# Fitting a nanobody to a NIPSNAP domain, one side chain at a time

A protein surface that mixes charged, polar and oily groups poses an awkward chemical problem. A binder has to displace water from all of them and offer each something suitable in return, within the space available. Our target, a NIPSNAP domain-containing protein from Gammaproteobacteria, presents such a site, spread across helices, strands and loops.

The target sequence: MKIVELREYRIKPGKTAEWLSWMREELLPYQRSKGMIIIDTYVRQNEDGSDSFIWLREFASESVRQQVYANTYDQWWVTNIRPRVFTLIEEDSISVKLLQPVEL

The starting binder, a 122-residue nanobody (VHH): QWQLVESGGGLVQAGGSLRLSCTASGFTFSKYLMGWYRQTAGNEREWVAFISYDGGTNYADSVKGRFTISRDNAKNTVYLQMNSLKPEDTAVYYCAAIDISNLGSLGPKFYWGQGTPVTVSS

Structure prediction before any mutation:
Amino acid sequence: MKIVELREYRIKPGKTAEWLSWMREELLPYQRSKGMIIIDTYVRQNEDGSDSFIWLREFASESVRQQVYANTYDQWWVTNIRPRVFTLIEEDSISVKLLQPVEL
Amino acid sequence: QWQLVESGGGLVQAGGSLRLSCTASGFTFSKYLMGWYRQTAGNEREWVAFISYDGGTNYADSVKGRFTISRDNAKNTVYLQMNSLKPEDTAVYYCAAIDISNLGSLGPKFYWGQGTPVTVSS
């Protein structure tokens, strides 16, 4: 059963361009190479002047989502990528919701 | 104290078969994603197969059609049936229990066994 993840992150002040550039050039290609399907990406400007990054990822099933997660977020990611993510993203702002697609 | 114990490794000729077992103790087996990984010297662990708590399975392309993962939740055991073995399947095979319930920045939590060596001779 197909699953969609809705993810939202608040971007640290002044870091939006750097975050988007790194996502485009390095992070998305890496995640796609591990089998992640990215549906869409968005930026929302919040009322307080901050920006939030919002994106949707798709998985063919929960079993596939578990596999892609386990293979994407390995020791290399934890050591080399995750620390830099948190120089750009407010860690305590991360929101994740699991959605089931519906046909309307 | 929880643990995972692998067994069933050994030496086998190319084209042969082995069945690996991994038995869990000290936690509720039926609620975890279970997996098999393998590792050769000097390399990172390579994913082989997953079986979800509801029985869904996935395999690495390199083993698809040759390996079968299964689980017996009543015995807290996951199995890897390895058929048509090739020399490139030579590795230490690790069982993993994987908790992905925290979807935030922490990523999955892995619980590893100690490994069971498999050698496939040509």

Every structure and binding outcome here comes from computational prediction, and none has been measured. Residues are numbered sequentially along each chain, not by an antibody scheme.

Each mutant is built on the best design so far, called the baseline, and compared with it. CDR1, CDR2 and CDR3 are the nanobody's binding loops. The starting design cannot be placed reliably on the target, so its contacts are unknown.

## p.Tyr53Asn

This mutation trades a large aromatic side chain in the binder's CDR2 for a small amide. After p.Tyr53Asn, the binder is predicted to hold the target about as tightly as the baseline does, and the change is not kept. Asn53 only grazes target Gln66, which suggests that it contributes little.

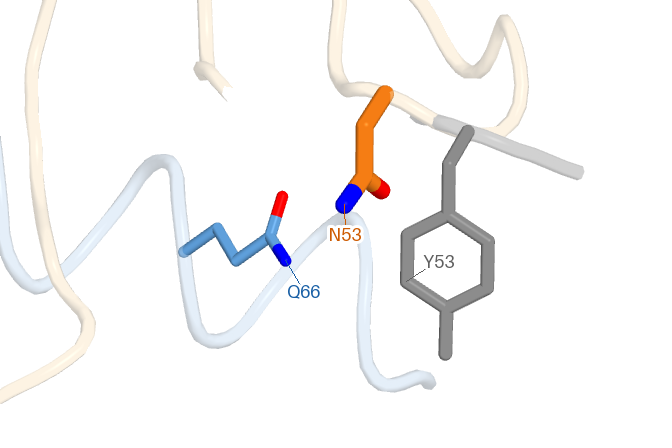
The p.Tyr53Asn site, with the old side chain in gray, the new one in orange and target Gln66 in blue. Here and below, any dashes link polar atoms that lie close in one sampled model; the text follows the consensus of the predictions, so the two can differ.

## p.Leu103Trp

In CDR3, binder Leu103 gives way to the much larger tryptophan. Against the target, this makes for a worse binder in the prediction. The mutant has no dependable pose either, so contacts cannot explain the loss.

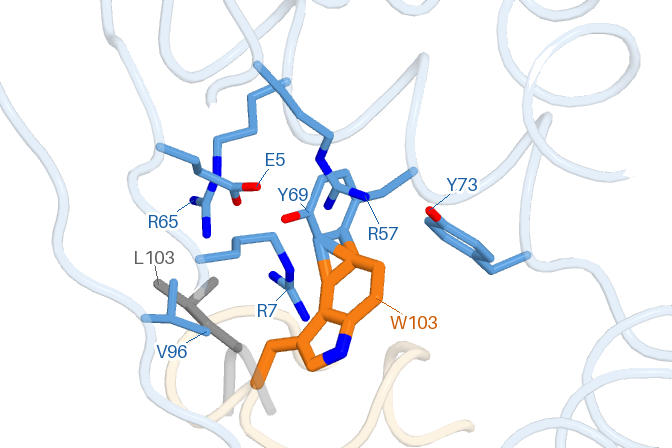
A view of p.Leu103Trp among target residues including Arg7, Arg65, Tyr69 and Val96.

## p.Leu103Lys

The same leucine becomes a flexible, positively charged lysine. Against the baseline, this mutant loses on predicted affinity. Its placement remains uncertain, though the tryptophan and lysine results together suggest that neither bulk nor positive charge suits the position.

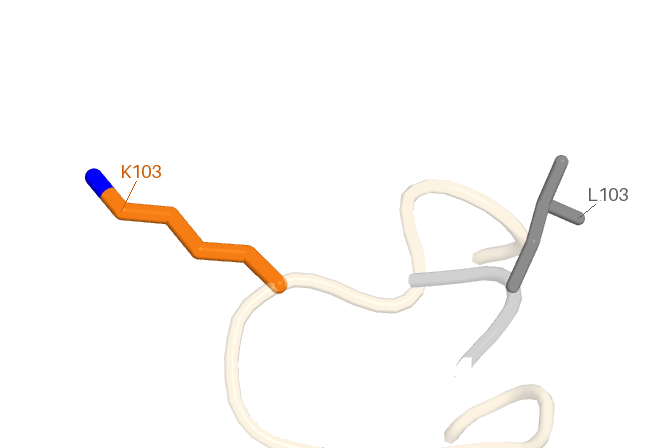
The p.Leu103Lys site with the old binder laid onto the new pose and no target residue near enough to draw.

## p.Gly104Trp

Next door, binder Gly104 goes from having no side chain to having the largest. The mutant is computed to be a weaker binder than the baseline. Added bulk or lost backbone freedom could be responsible, but there is no trustworthy pose in which to check.

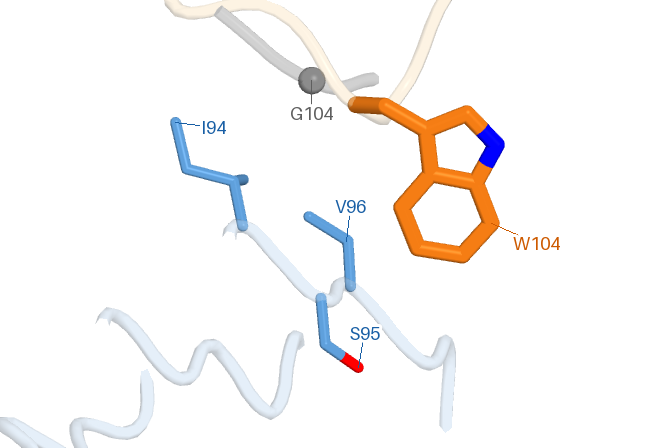
A view of p.Gly104Trp with target Ile94, Ser95 and Val96.

## p.Ser52Ala

This mutation removes the hydroxyl from binder Ser52 in CDR2 while keeping the residue small. Afterwards, the binder is expected to hold on about as tightly as the baseline does. With the pose still unresolved, the tie says little about what the hydroxyl could do in a settled interface.

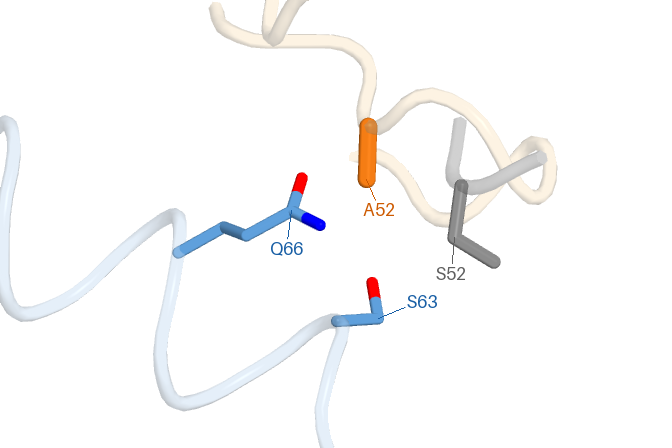
The p.Ser52Ala site with target Ser63 and Gln66.

## p.Phe110Asp

Near the end of CDR3, the binder's aromatic Phe110 becomes a short, negatively charged aspartate. The change makes for a worse predicted binder. Losing hydrophobic surface is a possible cause, but neither version docks reliably enough to tell.

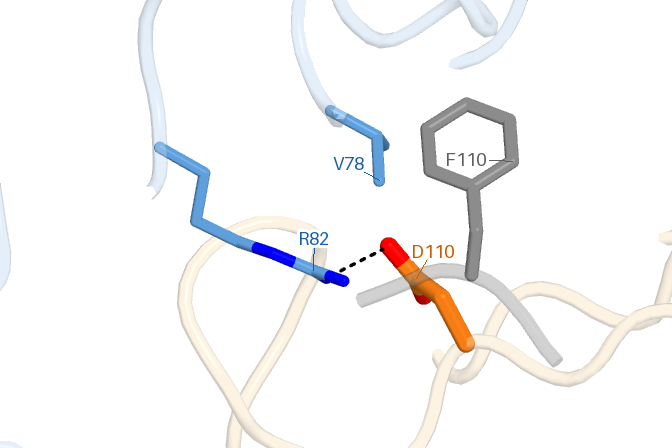
The p.Phe110Asp site with target Val78 and Arg82, the old binder laid onto the new pose.

## p.Ile100Thr

Binder Ile100, in CDR3, becomes threonine, which is similarly branched but smaller and carries a hydroxyl. Against the baseline, this mutant wins on predicted affinity by a wide margin, and it becomes the new baseline.

The complex now has a well-defined pose. Thr100 hydrogen-bonds to target Arg65 through both backbone and side chain, and rests against target Gln66. Arginine is rich in hydrogen-bond donors, and threonine offers a side-chain oxygen where isoleucine has only carbon. That match probably helps fix the loop in place.

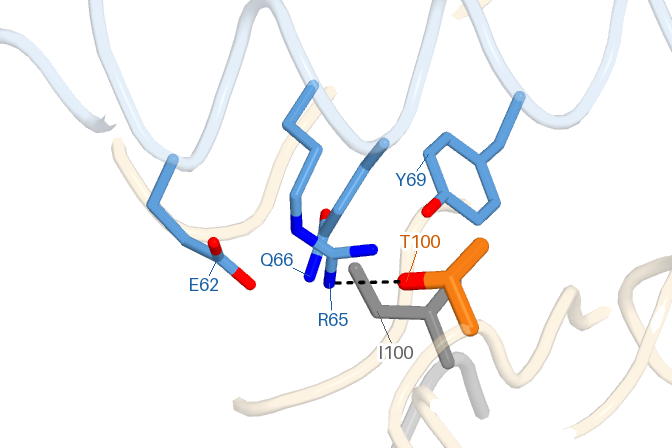
A view of p.Ile100Thr with target Glu62, Arg65, Gln66 and Tyr69.

## p.Leu103Val

In this baseline, binder Leu103 lies against target Val96 and Leu98 and makes a backbone hydrogen bond to target Arg7. Valine shortens it by one carbon. The mutant is predicted to be a weaker binder, so leucine stays.

Val103 keeps the Arg7 bond and the Val96 contact but no longer reaches Leu98. Binder Thr100 also loses its bonds to target Arg65 and bonds to Gln66 instead. Leucine's length may both fill the hydrophobic patch and position the neighboring stretch of loop.

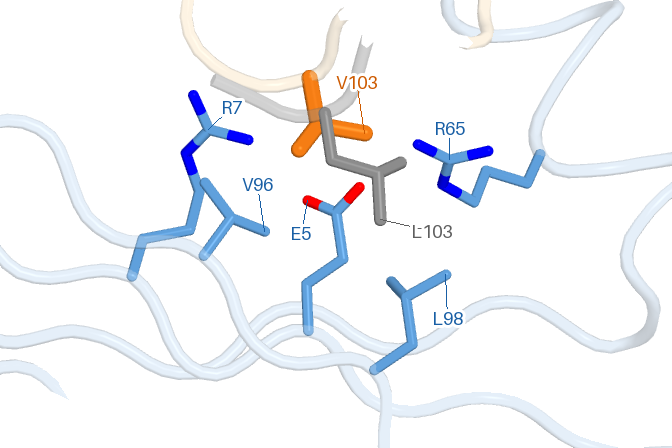
The p.Leu103Val site with target Glu5, Arg7, Arg65, Val96 and Leu98.

## p.Phe50His

Binder Phe50, in CDR2, covers Gln67, Ala70 and Asn71 on a target helix. Histidine substitutes a smaller, more polar ring. After the change, the modelled grip is about as tight as the baseline's, and phenylalanine is retained. His50 touches only Ala70, so the other contacts appear dispensable.

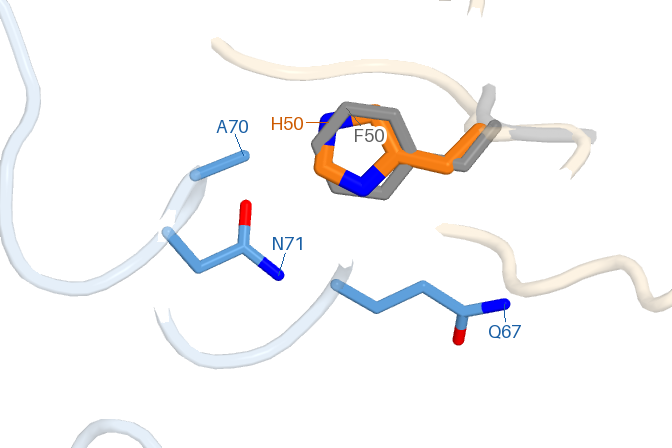
A view of p.Phe50His with target Gln67, Ala70 and Asn71.

## p.Ser52Leu

Binder Ser52 sits against target Ser63 and hydrogen-bonds to it. Leucine removes the hydroxyl and adds bulk. This makes for a far worse predicted binder, and the mutant can no longer be placed with confidence.

Alanine also lacked the hydroxyl yet changed little, which points to crowding as the likelier problem. However, alanine was tried before the pose settled, so the lost hydrogen bond may matter too.

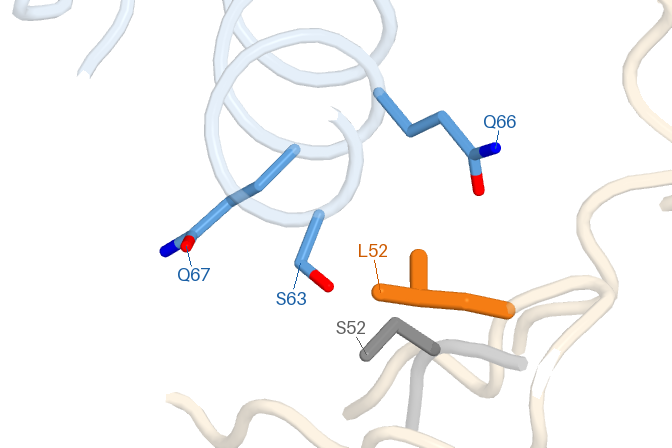
The p.Ser52Leu site with target Ser63, Gln66 and Gln67.

## p.Gly104Lys

Binder Gly104 only brushes target Ile94 and Val96, and here it becomes lysine. The mutant beats the baseline on predicted affinity, so Lys104 is carried forward alongside Thr100.

Lys104 leans on target Ile94. No salt bridge appears, so the benefit may come from the hydrocarbon stem of lysine, with its charged tip left in water. A slender, flexible chain might fit where the rigid tryptophan did not, although that mutation was made on a different baseline.

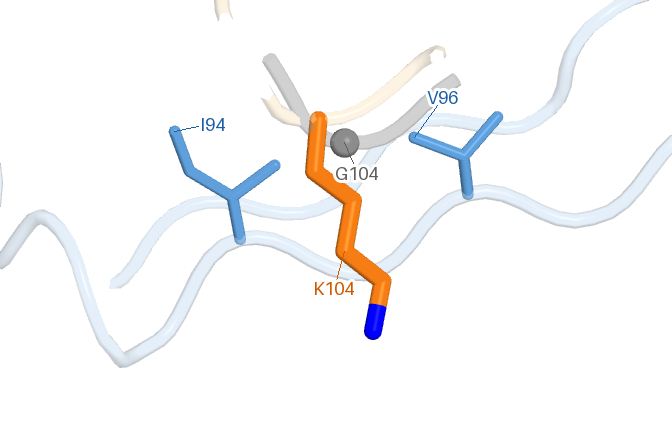
A view of p.Gly104Lys with target Ile94 and Val96.

## p.Phe50Leu

Binder Phe50, still against target Gln67, Ala70 and Asn71, becomes leucine, which is hydrophobic but has no ring. The mutant is predicted to be about as effective a binder, and the baseline stands.

Leu50 contacts only Gln67. Meanwhile, binder Asp54 gains a hydrogen bond to target Ser63, and binder Gly56 gains a backbone hydrogen bond to Gln67. These may offset the lost packing, or, as histidine also suggests, the position may simply be tolerant.

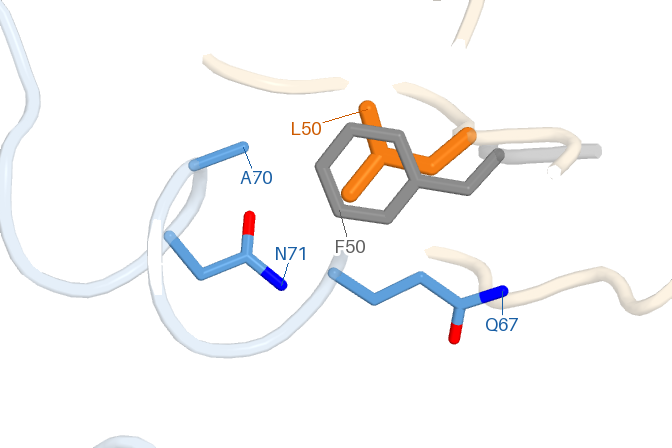
The p.Phe50Leu site with target Gln67, Ala70 and Asn71.

## p.Thr100Ile

Binder Thr100 bonds to target Arg65 and nestles against Gln66 and Tyr69. This mutation restores the original isoleucine with Lys104 in place. After the reversal, the binder is predicted to hold on far more loosely than the baseline does.

Ile100 retains only the Gln66 contact. The result supports the idea that the polar link to Arg65 is central, and that Lys104 cannot make up for its absence.

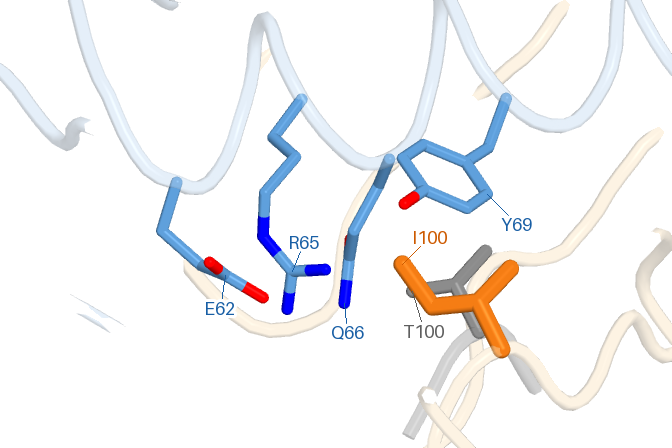
A view of p.Thr100Ile with target Glu62, Arg65, Gln66 and Tyr69.

## p.Leu103Glu

Binder Leu103 now touches target Tyr69, Val96 and Leu98, with its backbone bond to Arg7 intact. Glutamate brings a negative charge close to the target's arginines. In the prediction, it makes for a much worse binder.

Glu103 forms a salt bridge with target Arg65 and keeps the Arg7 bond and Val96 contact. But it gives up Tyr69 and Leu98, and binder Thr100 loses its bonds to Arg65. The glutamate may draw the arginine away from threonine while leaving hydrophobic surface uncovered. A new salt bridge has to be weighed against what it displaces.

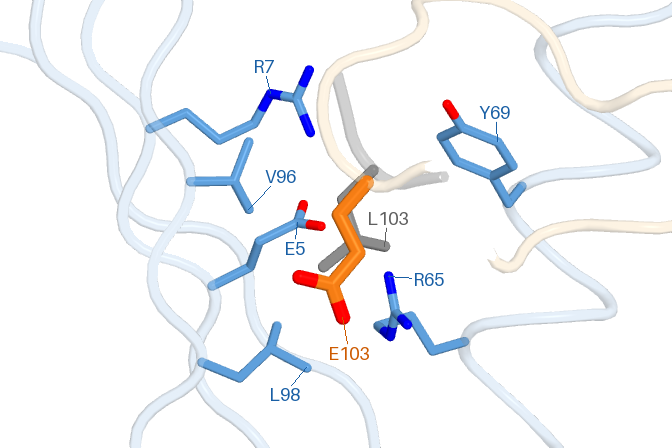
The p.Leu103Glu site with target residues including Arg7, Arg65, Tyr69, Val96 and Leu98.

## p.Asp54Gln

Binder Asp54, in CDR2, makes only glancing contact with target Ser63. Glutamine lengthens the side chain and removes its charge. The mutant roughly ties with the baseline on predicted affinity and is not kept. Gln54 finds no consistent partner, as might be expected at the edge of an interface.

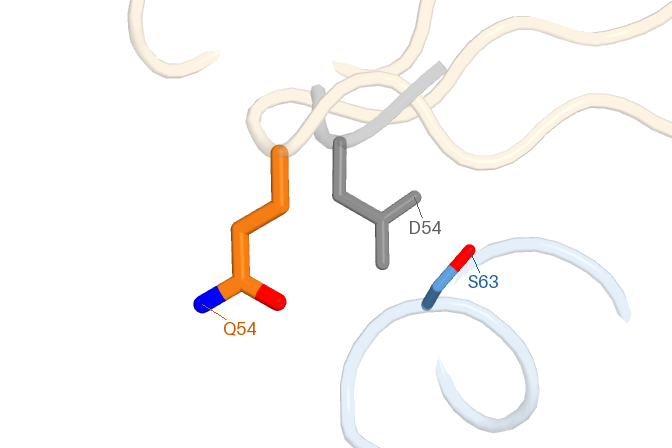
A view of p.Asp54Gln with target Ser63.

## p.Pro108Ala

Binder Pro108, in CDR3, rests on Tyr73 in a target loop. Alanine replaces its ring with a methyl group. The mutant is predicted to be a stronger binder, and it becomes the baseline.

Ala108 makes a backbone-to-backbone hydrogen bond with Tyr73. Proline has no amide hydrogen to donate and restricts the backbone, so removing it plausibly allows this pairing. The effects spread further: binder Leu103 gains contact with target Arg65, while binder Trp47 loses contact with target Asn71.

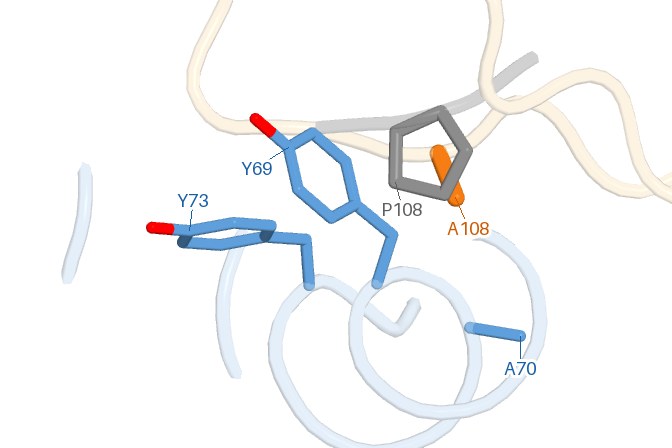
The p.Pro108Ala site with target Tyr69, Ala70 and Tyr73.

## p.Ile100Thr + p.Gly104Lys + p.Pro108Ala

The best design overall carries these three CDR3 mutations. It is predicted to bind far better than the starting nanobody, and its interface is modelled with confidence.

Its sequence: QWQLVESGGGLVQAGGSLRLSCTASGFTFSKYLMGWYRQTAGNEREWVAFISYDGGTNYADSVKGRFTISRDNAKNTVYLQMNSLKPEDTAVYYCAAIDTSNLKSLGAKFYWGQGTPVTVSS

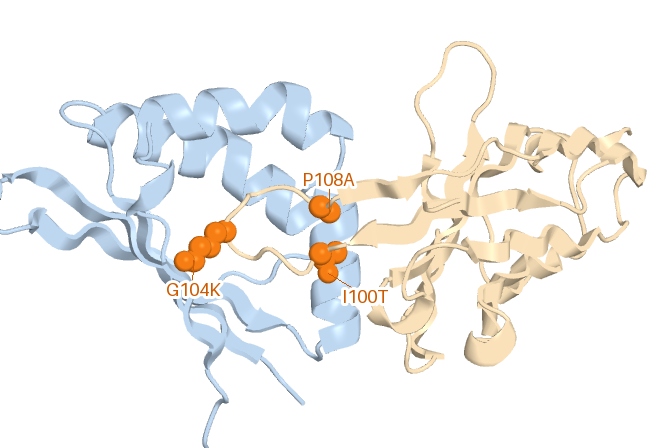
The whole final complex, with the target in pale blue, the binder in pale orange and the side chains that differ from the start as orange spheres.

## What this target wants from a binder

The predictions favor an interface carried mainly by CDR3. Binder position 100 does best with a small polar residue, threonine, that can hydrogen-bond to target Arg65. Position 103 favors leucine, a medium-sized hydrophobic residue that reaches target Tyr69, Val96 and Leu98. Position 104 benefits from a slender lysine against target Ile94, and position 108 from an alanine whose backbone can pair with target Tyr73.

The rest of the loop extends the modelled interface. Binder Phe110 lies on target Ala70 and Asp74, and binder Ile98 also meets Ala70. Binder Leu106 sits among target Arg82, Val85, Phe86 and Ile94, and backbone hydrogen bonds join binder Ser105 to target Arg82 and Leu106 to target Trp77. Positions 98, 105 and 106 were never varied, so their preferences are unknown.

The other loops meet the target helix running from Ser63 to Asn71. Here the predictions favor a small residue at binder position 52, while positions 50, 53 and 54 tolerate the substitutions tried. Binder Leu33 and Asn58 both contact target Gln67 but remain untested.

The changes to avoid, as far as the predictions go, are isoleucine at 100, a shorter, bulkier or charged residue at 103, tryptophan at 104, aspartate at 110 and added bulk at 52. Every mutant seen to give up the link between binder Thr100 and target Arg65 is predicted to bind more weakly, even when it gains a hydrogen bond or salt bridge in exchange.